A glutamate projected from one of the helices at the binding site, a negative charge set among leucine, valine and tyrosine side chains. It belonged to the target, an RNA-binding protein (or possibly one domain of it) from a bacterium of the FCB group, and the binder was a nanobody of 125 residues. All structures and changes in binding described here were computed, and none was measured.

Target sequence: MRNSERKPEPEQINKILSKIVSSKALKKGIINVRIEDLWKKVMGENVGKYTQKVEYKNSTLYVYLSSSVLRSELSYGTDKIISLLNSEIGENTISKIIFT

Starting nanobody: DVQLVESGGGSVQAGGSLRLSCAASGKTFRILSMGWFRQAPGKEREGVAAGRTYSGSTYYADSVKGRFTVSLDNAENTVYLQMNSLKPEDTALYYCAAATKFPLDALDPKYYNYWGQGTQVTVSS

Co-folded model of the target and the binder:
Amino acid sequence: MRNSERKPEPEQINKILSKIVSSKALKKGIINVRIEDLWKKVMGENVGKYTQKVEYKNSTLYVYLSSSVLRSELSYGTDKIISLLNSEIGENTISKIIFT
Amino acid sequence: DVQLVESGGGSVQAGGSLRLSCAASGKTFRILSMGWFRQAPGKEREGVAAGRTYSGSTYYADSVKGRFTVSLDNAENTVYLQMNSLKPEDTALYYCAAATKFPLDALDPKYYNYWGQGTQVTVSS
Repeated sequence: MRNSERKPEPEQINKILSKIVSSKALKKGIINVRIEDLWKKVMGENVGKYTQKVEYKNSTLYVYLSSSVLRSELSYGTDKIISLLNSEIGENTISKIIFT
Repeated sequence: DVQLVESGGGSVQAGGSLRLSCAASGKTFRILSMGWFRQAPGKEREGVAAGRTYSGSTYYADSVKGRFTVSLDNAENTVYLQMNSLKPEDTALYYCAAATKFPLDALDPKYYNYWGQGTQVTVSS
């Protein structure tokens, strides 16, 4: 026997669900909009000066560097850099880095 | 956030050897480079040897190349300095340091934001 009526309106439930989705979308949006700032925060301003662009797509981070020496240095340790970036994000968002 | 504890300093005759070690604790996964710096009385602190945690690449001051070897144990977050063929001019207070931002010059102390208390190395002639 079910005489429990709905306490909240469907619109109120949709509002709660929308806020939950907005939190996840905001987190993703922060990563997509602020990905270059994240890179500079983790690696430092001096690496940032040689960073031309940072793009994130399909769990891959693309880092465009103006220094071939720096590109070579960083390519030896991509796993550690991925770990540092993901730790700053708070989840395993990045699975691969490509230096170009 | 990161604490560094050096050990292994002491006194030795010229031509002798010493091994320094430095253990890092705390938020050690953020460390990008660890290294050894030294300061003799009346002199500026200078880089001796350093290693990058993400690649294992090592760097040495010209004055110690061929005599000193730096090594990193990333699993234990420990950096070692093996000092062979020691000379009186190697006498100094030796500091362990760690960087949580990428040091463009691994031997420049300005890139290092965590420092140990130092361990004295004295080489008598």

Residues are numbered sequentially along each chain, without an antibody numbering scheme. At the start, the binder's Arg52 and Tyr59, in CDR2, met that glutamate, Glu73. CDR1 lay along the target's Lys80, Leu84, Ser87 and Glu88, while CDR3 reached the stretch from Lys41 to Val47 as well as Leu70 and Leu74. Mutations were made only in the binder, always on the best design so far.

## Variant 1: positions 54 and 59

Changing Tyr54 to Arg and Tyr59 to Asn, both in CDR2, gave a variant that ranked worse than the start. Tyr54 had rested against the target's Leu74, Gly77 and Lys80, and Tyr59 had hydrogen-bonded to Glu73. The variant could not be placed reliably on the target, and neither mutation could be singled out.

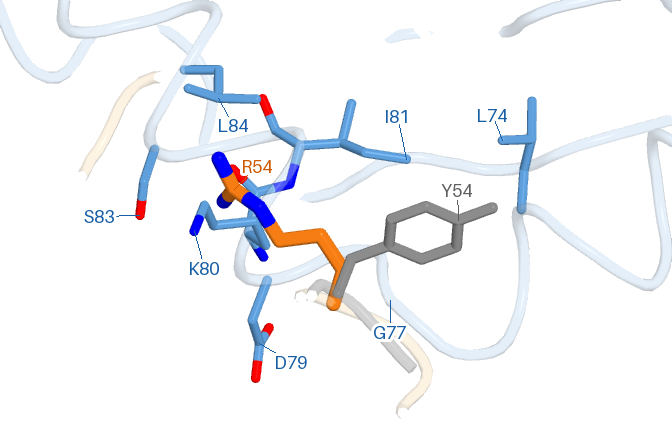
Tyr54 to Arg, laid onto the earlier pose, with the old side chain gray, the new one orange and target residues, including Leu74, Gly77 and Lys80, blue. Dashes in these pictures mark polar contacts in a single prediction; only those that persist from model to model count as bonds in the text.

## Variant 2: positions 57 and 59

With Ser57 changed to Arg and Tyr59 to Lys, the design ranked better. Ser57 had made no consistent contact, whereas arginine formed a salt bridge with the target's Glu73 and lay against Tyr76. Lys59 gave up the tyrosine's hydrogen bond to Glu73. The new charge pair was a plausible source of the gain, although the mutations were not separated. Both were carried forward.

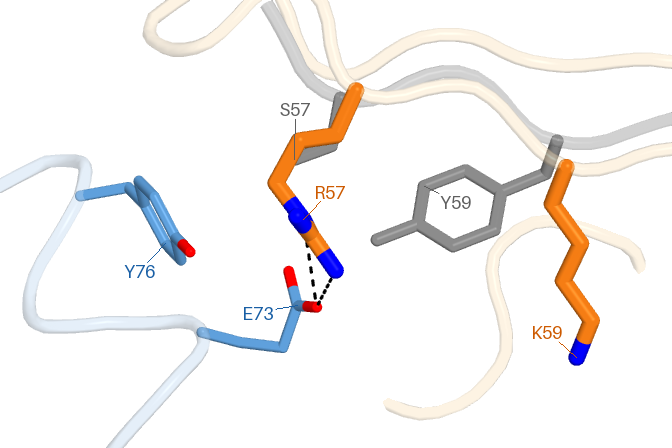
Ser57 to Arg and Tyr59 to Lys, with the target's Glu73 and Tyr76.

## Variant 3: positions 30 and 102

Arg30 to Phe in CDR1, combined with Phe102 to Ile in CDR3, ranked far worse than the best design so far. Arg30 had paired with the target's Glu88, while Phe102 had touched Met43, Val47, Leu70 and Leu74 and made a backbone hydrogen bond with Met43. A charge and a broad hydrophobic surface were removed together, and no dependable pose emerged.

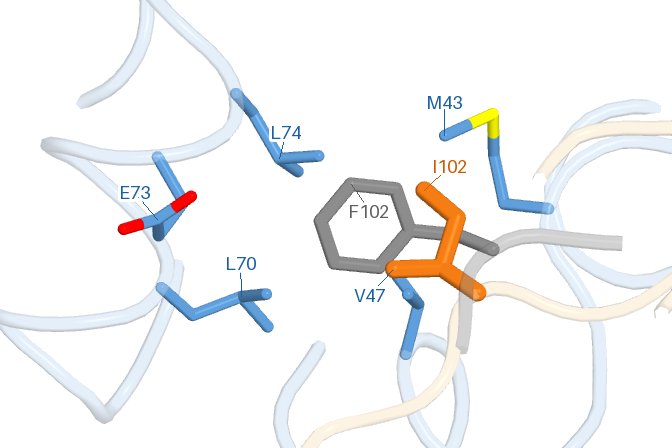
Phe102 to Ile, with the target's Met43, Val47, Leu70 and Leu74.

## Variant 4: position 103

Pro103 to Phe, in CDR3, ranked far better and was retained. The proline had no lasting contact, and the phenylalanine only grazed the target's Asn46, which hardly explained so large a gain. Its neighbours, however, found new partners: Phe102 reached the target's Ile81, and Leu104 reached Val69 and Glu73. Some contacts of the binder's Leu32 and Lys101 lapsed. Exchanging a rigid proline for a bulky aromatic residue may have reseated the loop.

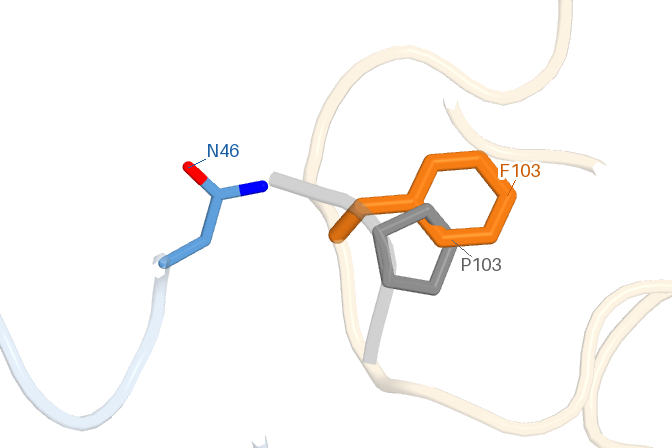
Pro103 to Phe, with the target's Asn46.

## Variant 5: positions 32 and 52

When Leu32 to Tyr in CDR1 was paired with Arg52 to Tyr in CDR2, the variant ranked far worse. Leu32 had leaned on the target's Lys80, and Arg52 had formed a salt bridge with Glu73. No trustworthy pose remained. Crowding at position 32 and loss of charge at position 52 were both possible causes.

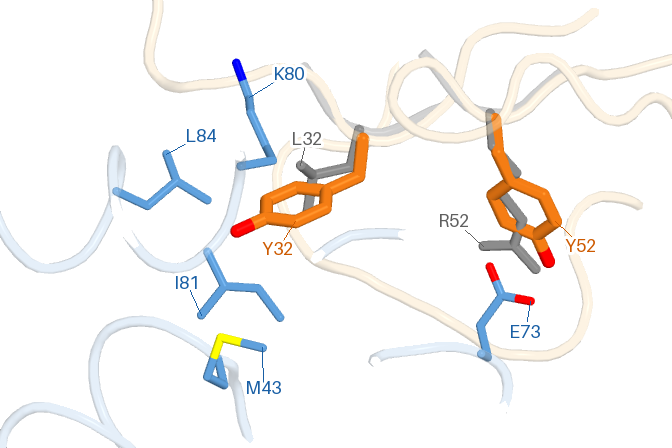
Leu32 to Tyr and Arg52 to Tyr, laid onto the earlier pose, with target residues including Glu73 and Lys80.

## Variant 6: position 111

Tyr111 to His, in CDR3, left the ranking about the same. The tyrosine had lain against the target's Asn46, and the histidine hydrogen-bonded to it instead. Either polar ring appeared to suit this amide, and tyrosine was kept.

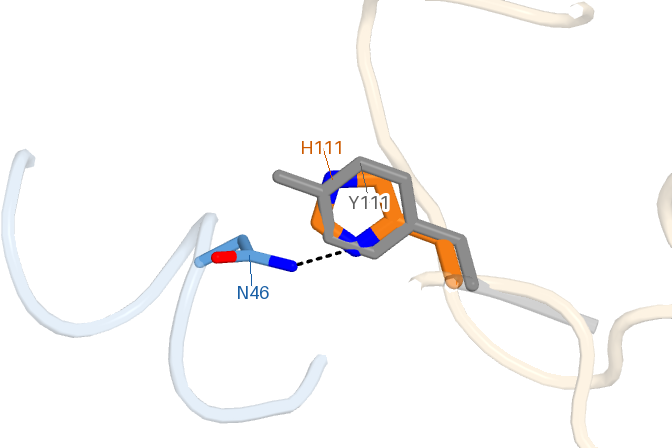
Tyr111 to His, with the target's Asn46.

## Variant 7: position 54

The single mutation Tyr54 to Lys ranked far worse. By this stage the tyrosine hydrogen-bonded to the target's Glu73 and covered Tyr76, Gly77 and Lys80; with lysine, the binder's placement became uncertain. Glycine leaves a flat patch on a helix that a ring can cover well. A flexible, charged chain probably could not, and might also have been repelled by Lys80.

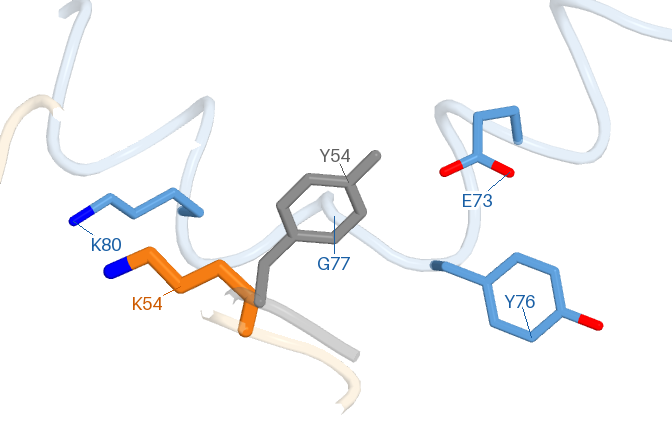
Tyr54 to Lys, laid onto the earlier pose, with the target's Glu73, Tyr76, Gly77 and Lys80.

## Variant 8: position 57

Arg57 to Lys ranked worse than the best design so far. Lysine preserved the salt bridge with the target's Glu73 but lost the contact with Tyr76, and the binder's Phe102 also shifted among its partners. Charge alone therefore seemed insufficient. Arginine's flat guanidinium group can lie against an aromatic ring while pairing with a carboxylate.

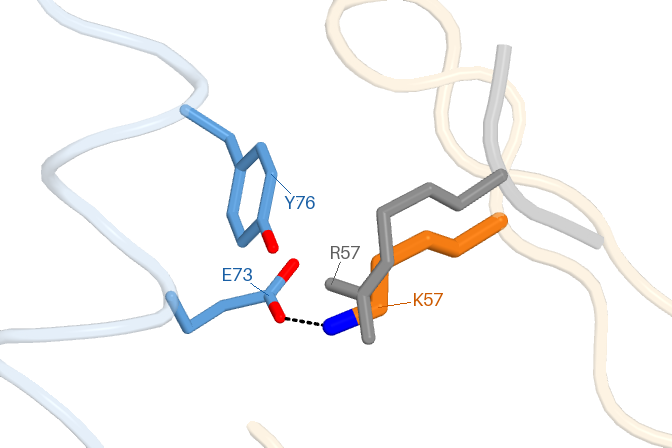
Arg57 to Lys, with the target's Glu73 and Tyr76.

## Variant 9: position 32

Shortening Leu32 to Val produced a design that ranked far better and became the best design so far. Leucine had pressed on the target's Lys80, whereas valine only brushed Lys80 and Leu84. Elsewhere, Arg57 gained a hydrogen bond to the target's Tyr76 and Lys101 recovered its contacts with Met43 and Gly44, although Leu104 left Glu73. The benefit was probably indirect, with a smaller hydrophobic residue letting the other loops settle.

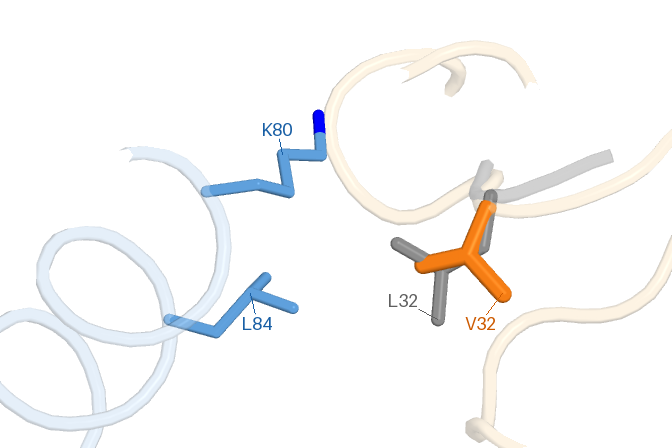
Leu32 to Val, with the target's Lys80 and Leu84.

## Variant 10: position 31

With Ile31 changed to Glu in CDR1, the variant ranked worse. Both residues merely skimmed the target's Lys80, and the glutamate formed no salt bridge with it. The binder's Phe29 lost contact with Leu84, and Phe102 lost its backbone hydrogen bond with Met43, despite new contacts from Arg30 and Phe102. The charge may have disturbed the loops without finding a partner.

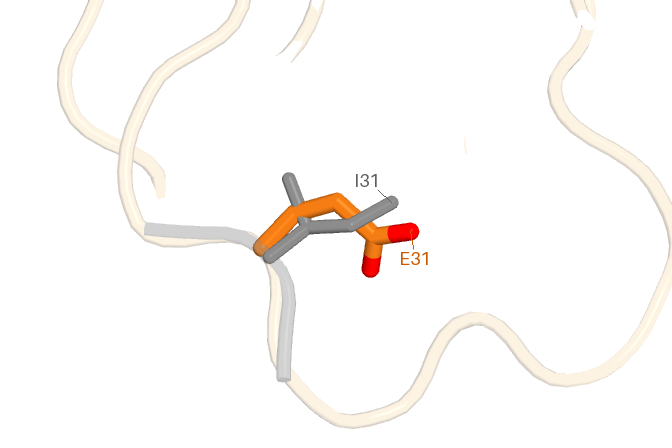
Ile31 to Glu, with no target residue close enough to be drawn.

## Variant 11: positions 103 and 104

Phe103 to Ala and Leu104 to Ala, made together in CDR3, ranked worse. Ala103 still touched the target's Asn46. Ala104 kept the leucine's contact with Leu70 but lost Val69 and a backbone hydrogen bond to Asn46. The trimmed loop presumably filled this surface less well, although the pair did not reveal each mutation's share.

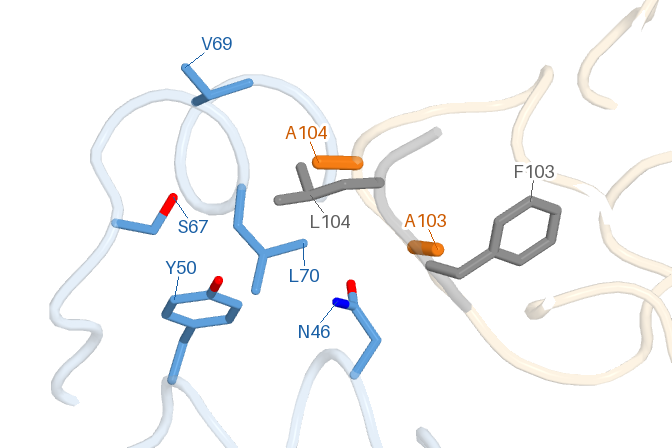
Phe103 to Ala and Leu104 to Ala, with target residues including Asn46, Val69 and Leu70.

## Variant 12: position 103

Made alone, Phe103 to Ala ranked far worse. The phenylalanine's contact with the target's Asn46 disappeared, as did the hydrogen bonds from the binder's Leu104 and Tyr111 to Asn46 and the contact of Leu104 with Val69. This suggested that the ring supported the surrounding loop, and that simply being free of proline was not enough. The contacts did not clearly explain why the double alanine variant had suffered less.

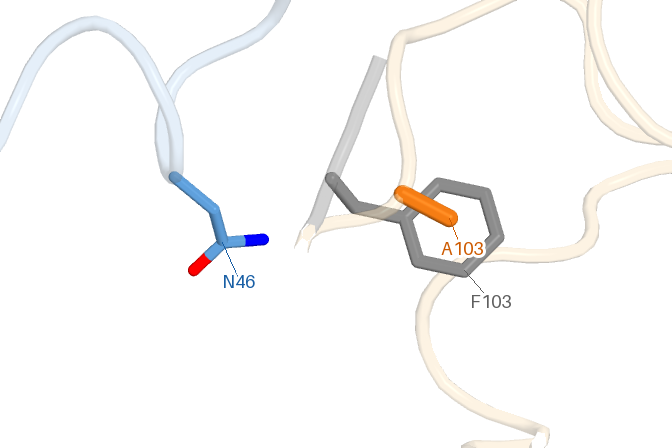
Phe103 to Ala, with the target's Asn46.

## Variant 13: positions 32 and 102

The combination of Val32 to Asn and Phe102 to Ile ranked far worse. Val32 had sat lightly beside the target's Lys80 and Leu84, and Phe102 had nestled among Met43, Leu74, Ile81 and Leu84. The variant yielded no credible pose. Both mutations reduced the hydrophobic surface offered to this patch, so either or both could have been responsible.

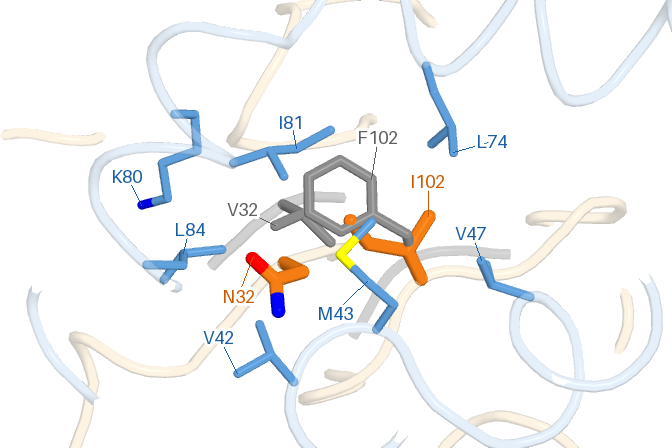
Val32 to Asn and Phe102 to Ile, with target residues including Met43, Leu74, Lys80, Ile81 and Leu84.

## Variant 14: position 31

Ile31 to Val made no appreciable difference to the ranking. Valine, like isoleucine, only just reached the target's Lys80. Both are branched and nonpolar, and the extra carbon of isoleucine seemed to contribute little. Isoleucine stayed in the design.

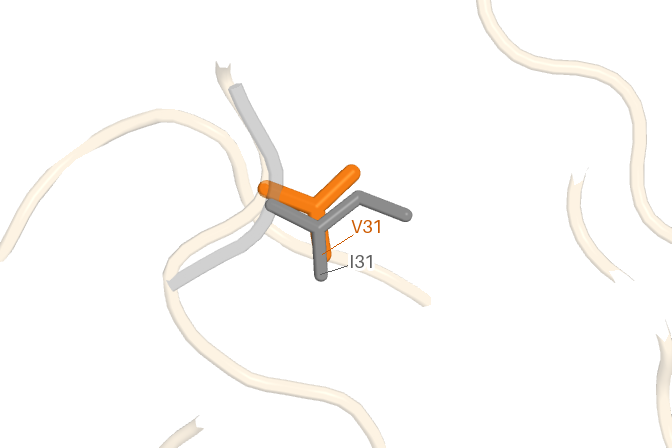
Ile31 to Val, with no target residue near enough to be drawn.

## Variant 15: position 102

Changing Phe102 to Glu gave a variant that ranked far worse. The ring had occupied the hydrophobic patch formed by the target's Met43, Leu74, Ile81 and Leu84, and with glutamate the complex could not be modelled with confidence. Burying a carboxylate there would probably mean stripping away its water with no compensating charge.

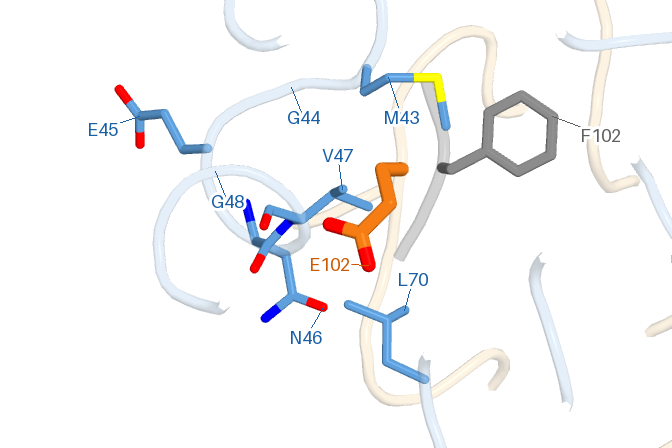
Phe102 to Glu, laid onto the earlier pose, with target residues including Met43, Val47 and Leu70.

## Variant 16: position 52

On its own, Arg52 to Tyr ranked worse. Tyrosine still touched the target's Glu73, as Leu104 now did too, but the arginine's salt bridge was gone. The glutamate appeared to favor a charged partner here even with Arg57 present. The milder loss hinted that Leu32 to Tyr had contributed in variant 5, although the parent designs differed.

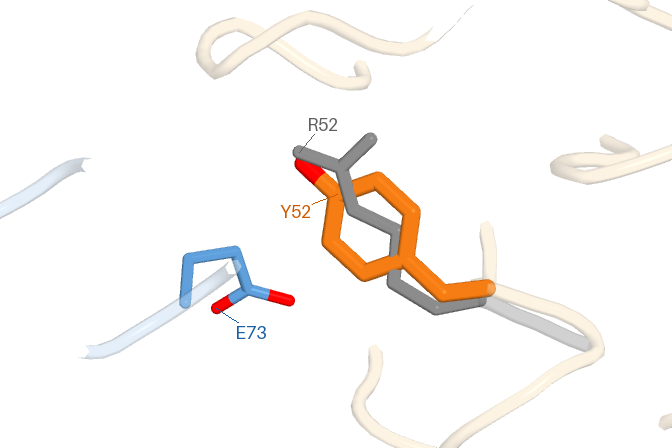
Arg52 to Tyr, with the target's Glu73.

## Variant 17: position 102

Phe102 to Tyr, which added only a hydroxyl group, ranked far worse. The ring kept its contacts with the target's Met43, Leu74 and Ile81, and the backbone bond with Met43 survived, but Leu84 was lost. The binder's Phe103 also left Asn46, and Leu104 and Tyr111 lost their hydrogen bonds to it. A new backbone bond from Ile31 to the target's Lys80 did not compensate. The hydroxyl was probably ill suited to the nonpolar patch and displaced the loop.

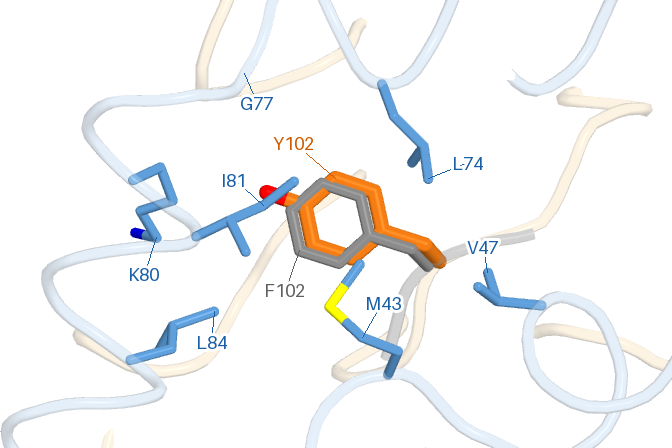
Phe102 to Tyr, with target residues including Met43, Leu74, Ile81 and Leu84.

## Variant 18: position 54

Enlarging Tyr54 to Trp ranked worse. Tryptophan still covered the target's Tyr76, Gly77 and Lys80, but the hydrogen bond to Glu73 disappeared, along with the salt bridge from the binder's Arg52. An aromatic ring thus seemed enough to preserve the pose, while tyrosine's size and hydroxyl better suited the polar network around Glu73.

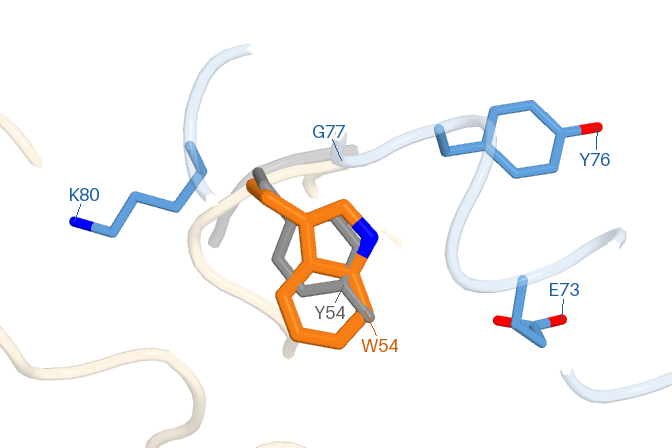
Tyr54 to Trp, with the target's Glu73, Tyr76, Gly77 and Lys80.

## Variant 19: position 102

As a lone mutation, Phe102 to Ile ranked worse. Isoleucine touched the target's Met43, Leu74 and Ile81 but lost Leu84 and the backbone bond with Met43, while the binder's Phe103 and Leu104 loosened from Asn46. A smaller nonpolar residue appeared to fill the patch incompletely, yet did less harm than glutamate or tyrosine. The larger loss in variant 13 suggested that Val32 to Asn had added to the damage there.

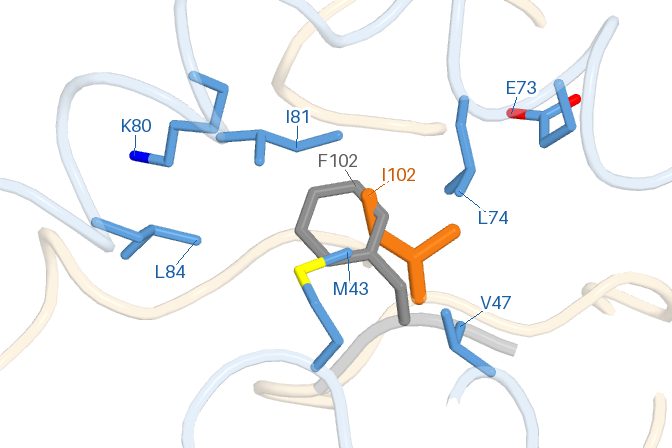
Phe102 to Ile, with target residues including Met43, Leu74, Ile81 and Leu84.

## The final design and the preferences of the site

The best design overall was variant 9, which carried Leu32 to Val, Ser57 to Arg, Tyr59 to Lys and Pro103 to Phe. It ranked far better than the start, and its interface was predicted with confidence.

Final nanobody: DVQLVESGGGSVQAGGSLRLSCAASGKTFRIVSMGWFRQAPGKEREGVAAGRTYSGRTKYADSVKGRFTVSLDNAENTVYLQMNSLKPEDTALYYCAAATKFFLDALDPKYYNYWGQGTQVTVSS

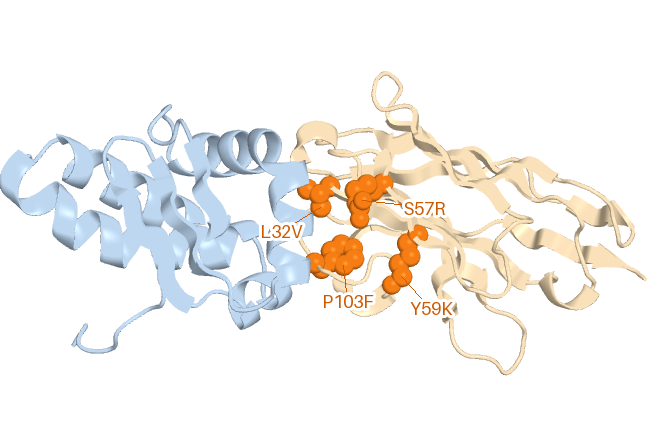
The whole final complex, with the target pale blue, the binder pale orange and side chains that differ from the start as orange spheres.

The predictions favored an interface built on two regions of the target. Around Glu73 and Tyr76, they favored arginine at binder positions 52 and 57, with tyrosine at 54 covering Gly77 and hydrogen-bonding to the glutamate. In the hydrophobic patch of Met43, Leu74, Ile81 and Leu84, they favored phenylalanine at binder position 102. Phenylalanine at 103 appeared to hold that loop against the target's Asn46, with Leu104 beside Val69 and Leu70. In CDR1, valine was preferred to leucine at 32, while position 31 accepted either isoleucine or valine, and position 111 in CDR3 accepted either tyrosine or histidine.

Predicted binding suffered most from a charge or hydroxyl at 102, lysine at 54 or alanine alone at 103. The predictions also argued against isoleucine at 102, tryptophan at 54, tyrosine at 52, lysine at 57 and glutamate at 31.